# Side-chain changes in a minibinder for a SnoaL-like protein

The target is a bacterial SnoaL-like domain-containing protein.

Target sequence: MTLTLQEMSDRFEIQDLIVGYCYAVDTRDWDALDRYFTEDAVIDYSEMVGVVGGLAEIKSFLAESLTLILAFQHAVSTTQYQIAGDRAKTKTACYNPMTVSNGETADTLVFGLWYHHDFVRTGQGWKISRLYEQKCYRINVPDWLAAQLPA

Starting binder sequence: GKERRRRLLKERKRLWDLMIATEIKLFQAWQKYLKAKHQLKLLKKAGKMDPLEAEVKQSKKDAKKYKKKAKKNAKKLKKVMAQIAEVQAKLDA

Predicted structure:
Amino acid sequence: MTLTLQEMSDRFEIQDLIVGYCYAVDTRDWDALDRYFTEDAVIDYSEMVGVVGGLAEIKSFLAESLTLILAFQHAVSTTQYQIAGDRAKTKTACYNPMTVSNGETADTLVFGLWYHHDFVRTGQGWKISRLYEQKCYRINVPDWLAAQLPA
Amino acid sequence: GKERRRRLLKERKRLWDLMIATEIKLFQAWQKYLKAKHQLKLLKKAGKMDPLEAEVKQSKKDAKKYKKKAKKNAKKLKKVMAQIAEVQAKLDA
């Protein structure tokens, strides 16, 4: 398949948004998230953690609900693109290991998920208009946390 | 000595368990609040208004309450952890 320069540029810009979101969360740089989303974006974590909301609410949730998570990374990889004019959709594999304290040591848990992103091309370039986390698996989630998560 | 360290480790465990219990309540309050707020947005788009506004207000209050408690507990835990480190350094010398 031969891509045009525009198609290549669109794919790189979109990938930068996906990666930028992950890096901002992994470094707890909540203000950086403002660069990646449309003002009216919907962020749907309902399958993984039971919440859905706009960017402002989700930023507060992330800042306040991850205090017992010592470290985490969102490793994104294989991405399928559907780009049509000023709109795009992607599906991206995400491997999300996290460490959580038990008061003495730390354990590693993993969320496995598929990111579904909707994008719109704006006057400021591509932006995420919707993020949906589709559950794939969870590994080694401590009981107290697992009890709070959707099945 | 060793008895003081044992007592501090017990207190660390107690405070850690309290921190987890508080975080559970904070997480539950966030789940309730964001779920209700999203449903309210959908109902407003459909031209329906109902008691979800009260639930959104109460759930937000609960999240604020448990955030405050979590902050208090973290301060107490940080103090105990510093005391454990001091006692451990003396035992290691």

All structures and binding effects here are computed predictions, not experimental measurements.

## Along the binder's first helix

With the starting binder as the template, would R12V+W16S+K41R tighten or loosen the grip on the target?

Prediction: Loosen it greatly. In the template, binder W16 rests against target L68 and S101–G103, while R12 and K41 make only glancing contact. The variant cannot be placed reliably on the target. Losing the large ring is a plausible cause, though the changes are not separated.

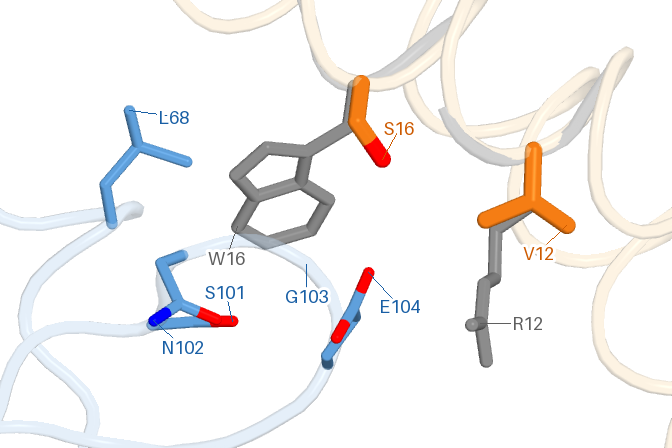
W16S and R12V laid onto the template's pose near target L68 and S101–E104, with old side chains gray, new ones orange and target residues blue. Throughout, dashed lines are the polar contacts of just the one model drawn; a bond that most other predictions lack is treated as absent in the text.

If E23W were the only difference from the template, would binding remain the same?

Prediction: No, it would increase. Binder E23 hydrogen-bonds to target T67 and touches L68. Tryptophan keeps L68, bonds to the backbone of target S65 and reaches W144 and L145. This largely nonpolar patch probably suits an indole better than a carboxylate. The variant becomes the template.

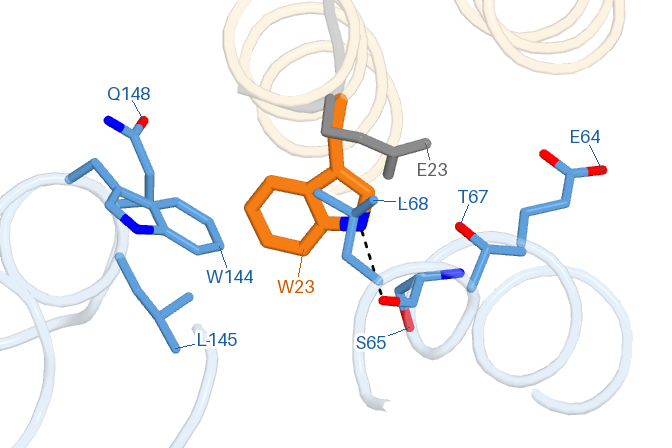
E23W among target S65, T67, L68, W144 and L145.

Will I20L+E53D+Q58K let the binder engage the target more strongly?

Prediction: No, about as strongly, so the template stays. Leucine at binder position 20 meets target W144 as isoleucine does, and positions 53 and 58 make no lasting target contact before or after.

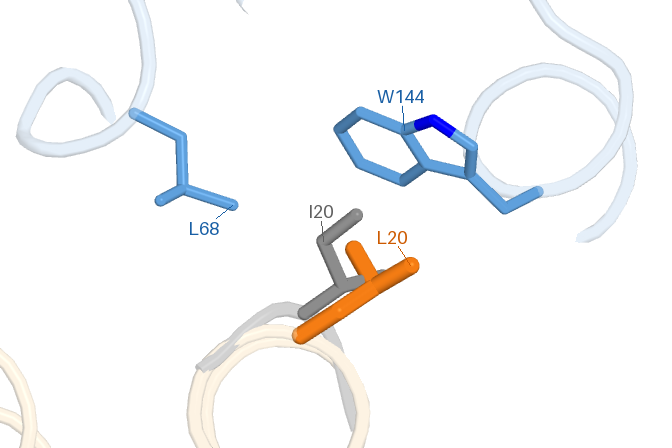
I20L beside target L68 and W144.

Does W30L+L34I+A63N make this a weaker binder?

Prediction: Yes, much weaker. Binder W30 lies against target S60, F61 and E64 and hydrogen-bonds to E64. Leucine keeps only the E64 packing, and the pose shifts. Binder I34 retains its predecessor's partners and position 63 has none, so the lost indole is the likeliest cause.

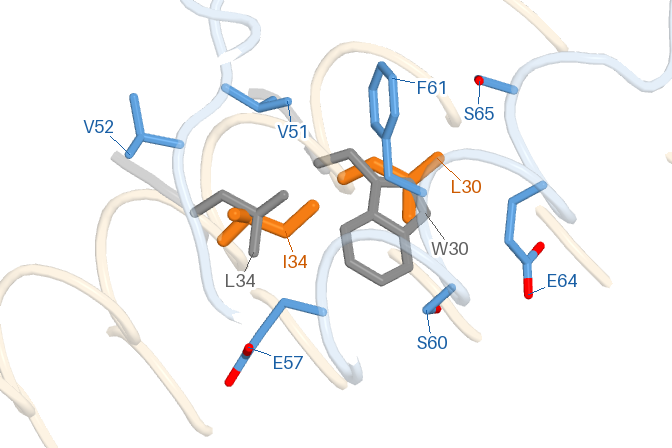
W30L and L34I near target V51, E57, S60, F61 and E64.

## The target's W144 patch and S101–E104 loop

Would R6K+W16E+W23K tighten or loosen the grip?

Prediction: Loosen it greatly. Binder K23 contacts target T67 and L68 but gives up W144 and L145. Binder E16 keeps only target G103 of its three loop partners, and position 6 stays off the interface. Trading two aromatic rings for charged side chains probably sacrifices too much packing.

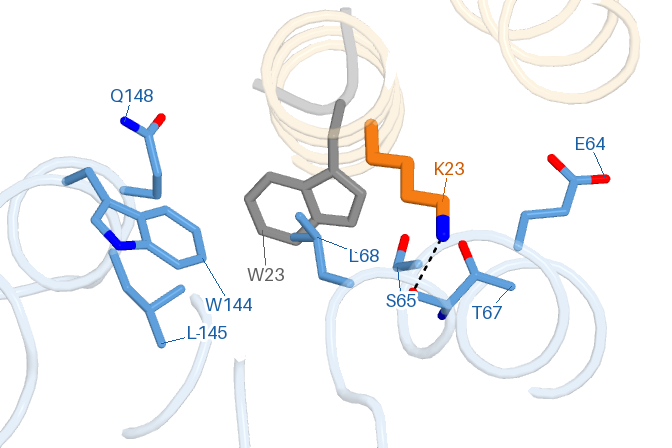
W23K near target T67, L68, W144 and L145.

If K13T+W23A+L26H were the only difference, would binding remain the same?

Prediction: No, it would decrease sharply. The binder adopts a different pose, with its A23 on target F61, its H26 hydrogen-bonded to target Q148 and its T13 grazing target E57. Removing W23 may release an anchor, although the other changes could also drive the move.

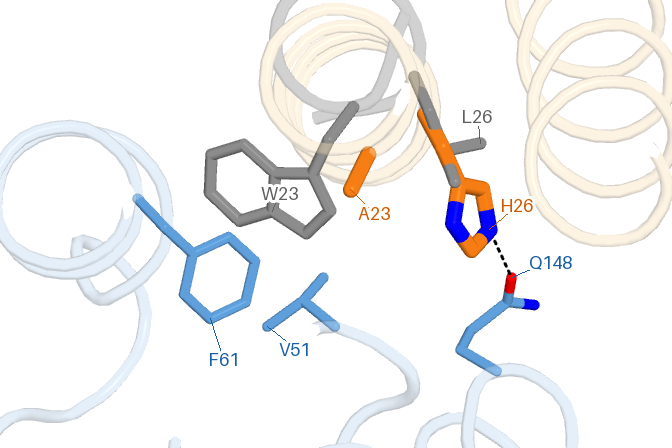
W23A and L26H near target V51, F61 and Q148, with the old binder laid onto the new pose.

Will W16F+I20L+V80T let the binder engage more strongly?

Prediction: Yes, far more strongly, and all three changes enter the template. Binder F16 still covers target S101–G103, without tryptophan's hydrogen bond to the backbone. Binder L20 stays on target W144, and position 80 has no steady partner. Binder R12, M19 and A74 gain contacts with target E104, L68 and E64, respectively. The smaller ring may help the helices settle, but no change can be credited alone.

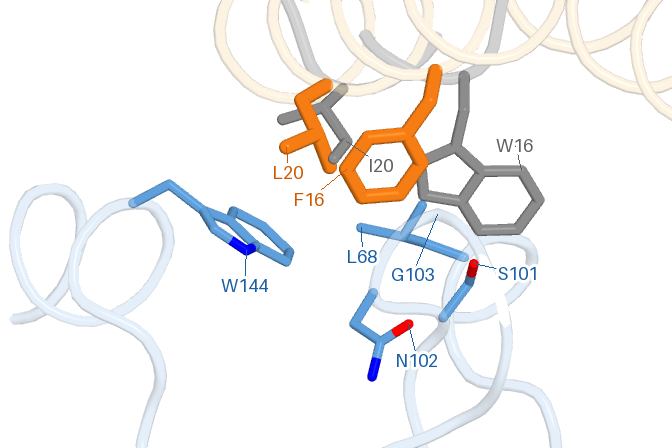
W16F and I20L beside target L68, S101–G103 and W144.

Does F16Y+K41Y+K48L weaken the binder?

Prediction: Yes, greatly. Binder Y16 keeps phenylalanine's loop contacts and adds a hydrogen bond to the backbone of target S101. Binder position 41 remains marginal and 48 remains off the interface. Although binder A74 loses target E64, the contacts do not explain so large a drop.

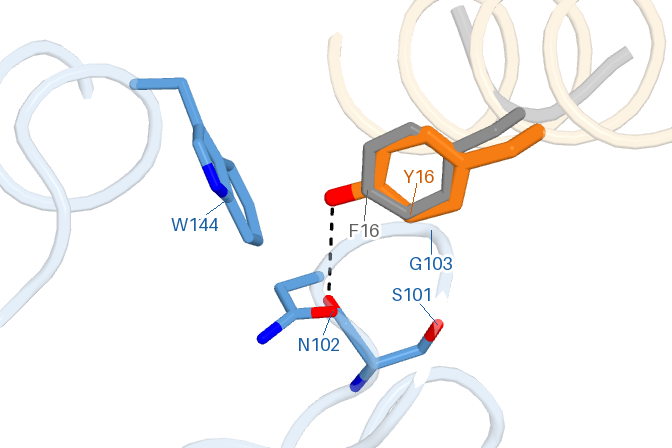
F16Y near target S101–G103 and W144.

Would F16Y+Q28Y+Q31I tighten or loosen the grip?

Prediction: Loosen it greatly, leaving no trustworthy pose. In the template, binder Q28 and Q31 both hydrogen-bond with target Q148, and Q31 also reaches the backbone of target V49. An isoleucine side chain cannot form such bonds, but either new tyrosine could share the blame.

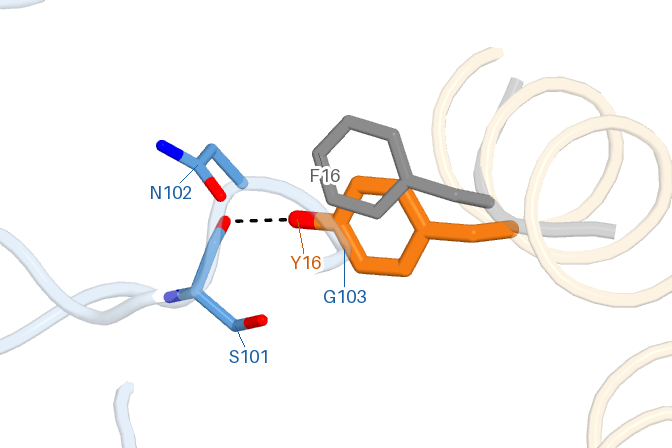
F16Y beside target S101, N102 and G103.

If F16Y were the only difference, would binding remain the same?

Prediction: No, it would decrease sharply. The ring leaves target S101 and N102 to lie on G103 and E104. Binder R12 loses its hold on that loop, and binder M19 loses target L68, though other contacts form. One added hydroxyl is thus costly in this template, which may partly account for the previous two outcomes.

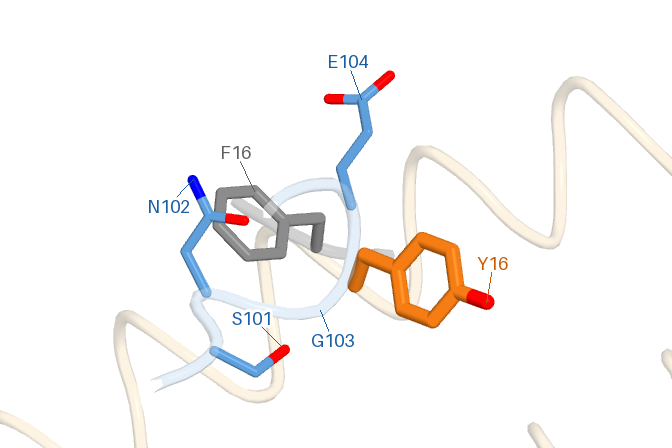
F16Y alongside target S101–E104.

## The binder's second helix and the interface flanks

Will A82K let the binder engage more strongly?

Prediction: No, about as strongly, and it is not kept. Neither side chain at this second-helix position holds a target contact. Binder K37 stops packing against target E57, at no evident cost.

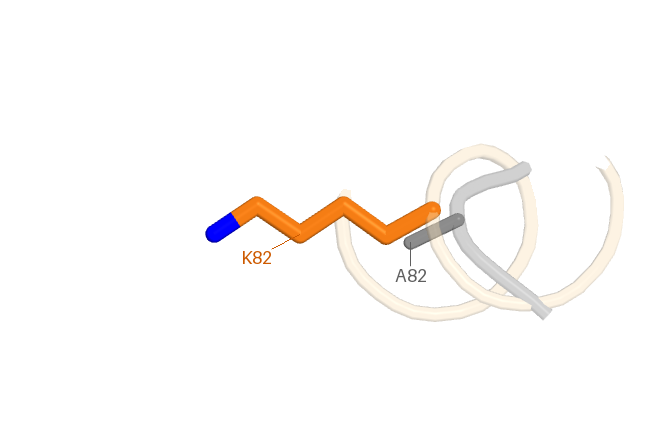
A82K, with no target residue close enough to draw.

Does F16T+I24Y+Q31V make this a weaker binder?

Prediction: Yes, much weaker. Binder T16 reaches only target G103, and binder V31 keeps target V51 but loses the hydrogen bonds to V49 and Q148. Binder Y24 gains a bond to the backbone of target W144, while binder W23 loses contact with that residue. The losses apparently outweigh the gains.

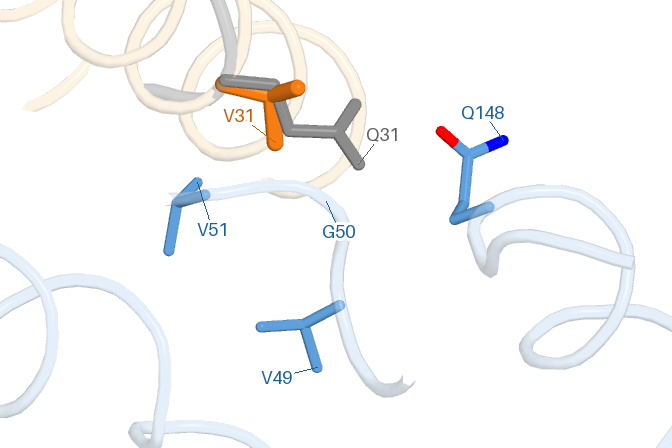
Q31V near target V49, G50, V51 and Q148.

Would F16Y+L52N+Q58K tighten or loosen the grip?

Prediction: Tighten it, and this variant becomes the template. Binder Y16 again sits on target G103 and E104, while binder M19 and L20 both pick up target N102. Neither N52, in the binder's loop, nor K58, in its second helix, steadily touches the target. The contacts leave the reversal from F16Y alone unexplained, though an indirect effect on the binder's shape is possible.

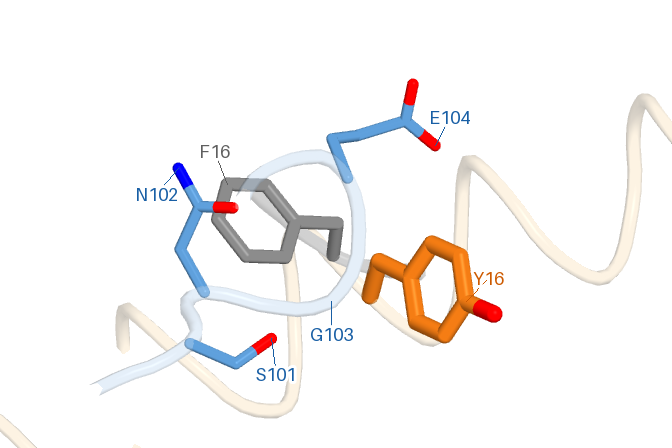
F16Y with target S101, N102, G103 and E104.

## The target's E57–S65 helix

If F27G were the only difference, would binding remain the same?

Prediction: No, it would decrease sharply. Binder F27 bridges target F61 and S65 on one side and Q148 and L149 on the other. Glycine loses all of these, and binder Q28 loses its bond to target Q148. The change probably leaves a cavity and may also destabilize the binder's helix.

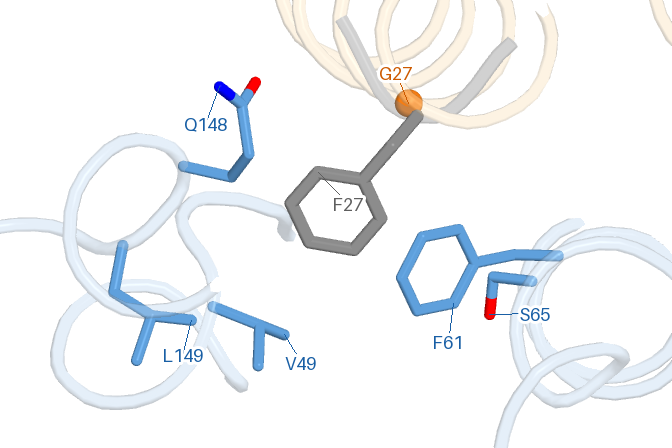
F27G among target V49, F61, S65, Q148 and L149.

Will Y16W+W30Y+S59T let the binder engage more strongly?

Prediction: No, less strongly. Binder Y30 preserves tryptophan's packing partners, but its hydrogen bond moves from target E64 to the S60 backbone. Binder W16 returns to target S101–G103 as binder M19 and L20 lose N102. Position 59 makes no steady contact, so either ring change could be responsible.

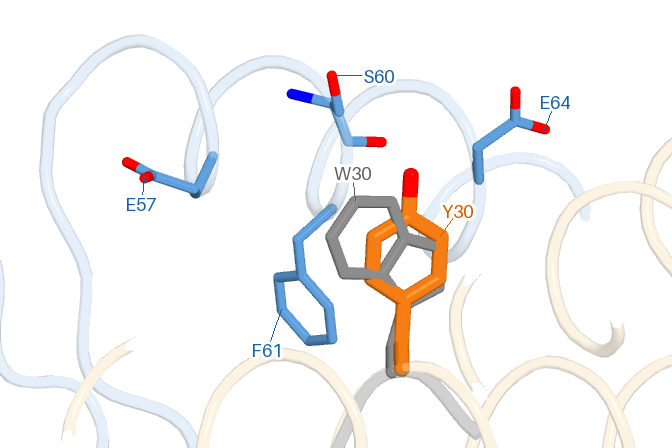
W30Y beside target E57, S60, F61 and E64.

Does K37R weaken the binder?

Prediction: Not weaker, just equivalent, so the template keeps lysine. Both side chains form a salt bridge with target E57, suggesting that either positive group serves.

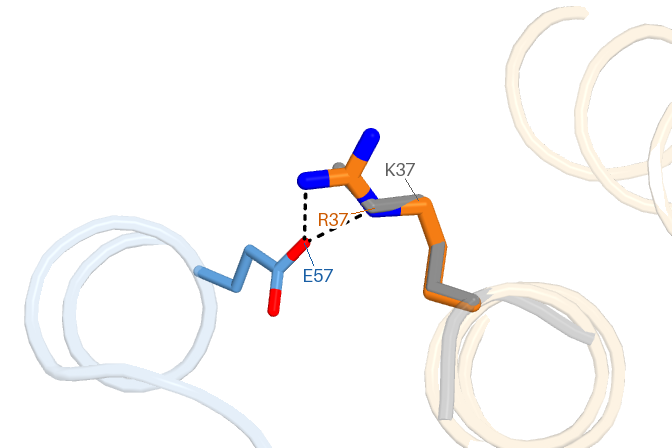
K37R next to target E57.

Would W23A+W30Y+H38W tighten or loosen the grip?

Prediction: Loosen it. Binder A23 keeps target L68 but loses S65, W144 and L145. Binder Y30 hydrogen-bonds to target S60 and E64, and binder W38 adds target V42 and G53 to histidine's V52 contact. These additions seem unable to offset the packing lost at position 23, though the changes are not separated.

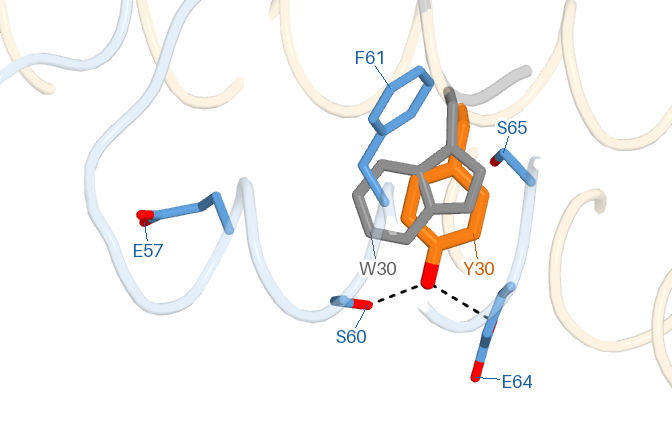
W30Y near target E57, S60, F61, E64 and S65.

## What the target wants

The best design carries W16Y+I20L+E23W+L52N+Q58K+V80T and is predicted to bind far more strongly than the start, with a confidently modelled interface.

Final sequence: GKERRRRLLKERKRLYDLMLATWIKLFQAWQKYLKAKHQLKLLKKAGKMDPNEAEVKKSKKDAKKYKKKAKKNAKKLKKTMAQIAEVQAKLDA

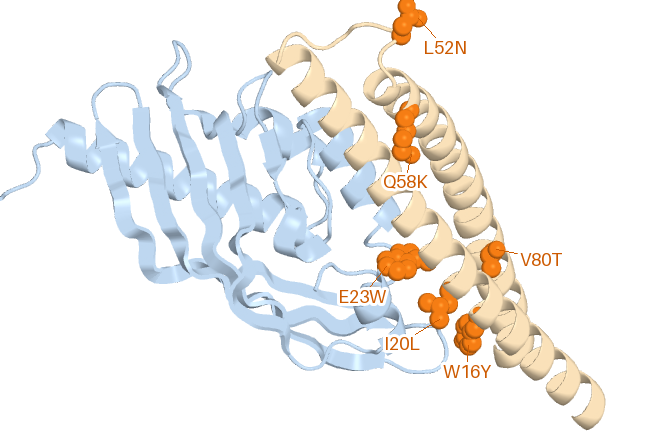
The final complex, with the target pale blue, the binder pale orange and side chains that differ from the start as orange spheres.

The predictions favor a row of aromatic side chains on the binder's first helix. Single changes support W23 against target L68, W144 and L145, and F27 between target F61 and L149. Combined changes point to keeping W30 against target S60, F61 and E64. Binder position 16 appears to need a ring against the target's S101–E104 loop, with the choice of phenylalanine or tyrosine depending on the rest of the binder.

Around this core, the favored designs have leucine or isoleucine at 20, hydrogen-bonding glutamines at 28 and 31, and a positive charge at 37 facing target E57. Variants that replace the interface rings with smaller nonaromatic or charged side chains are all predicted to bind more weakly, even when new hydrogen bonds appear.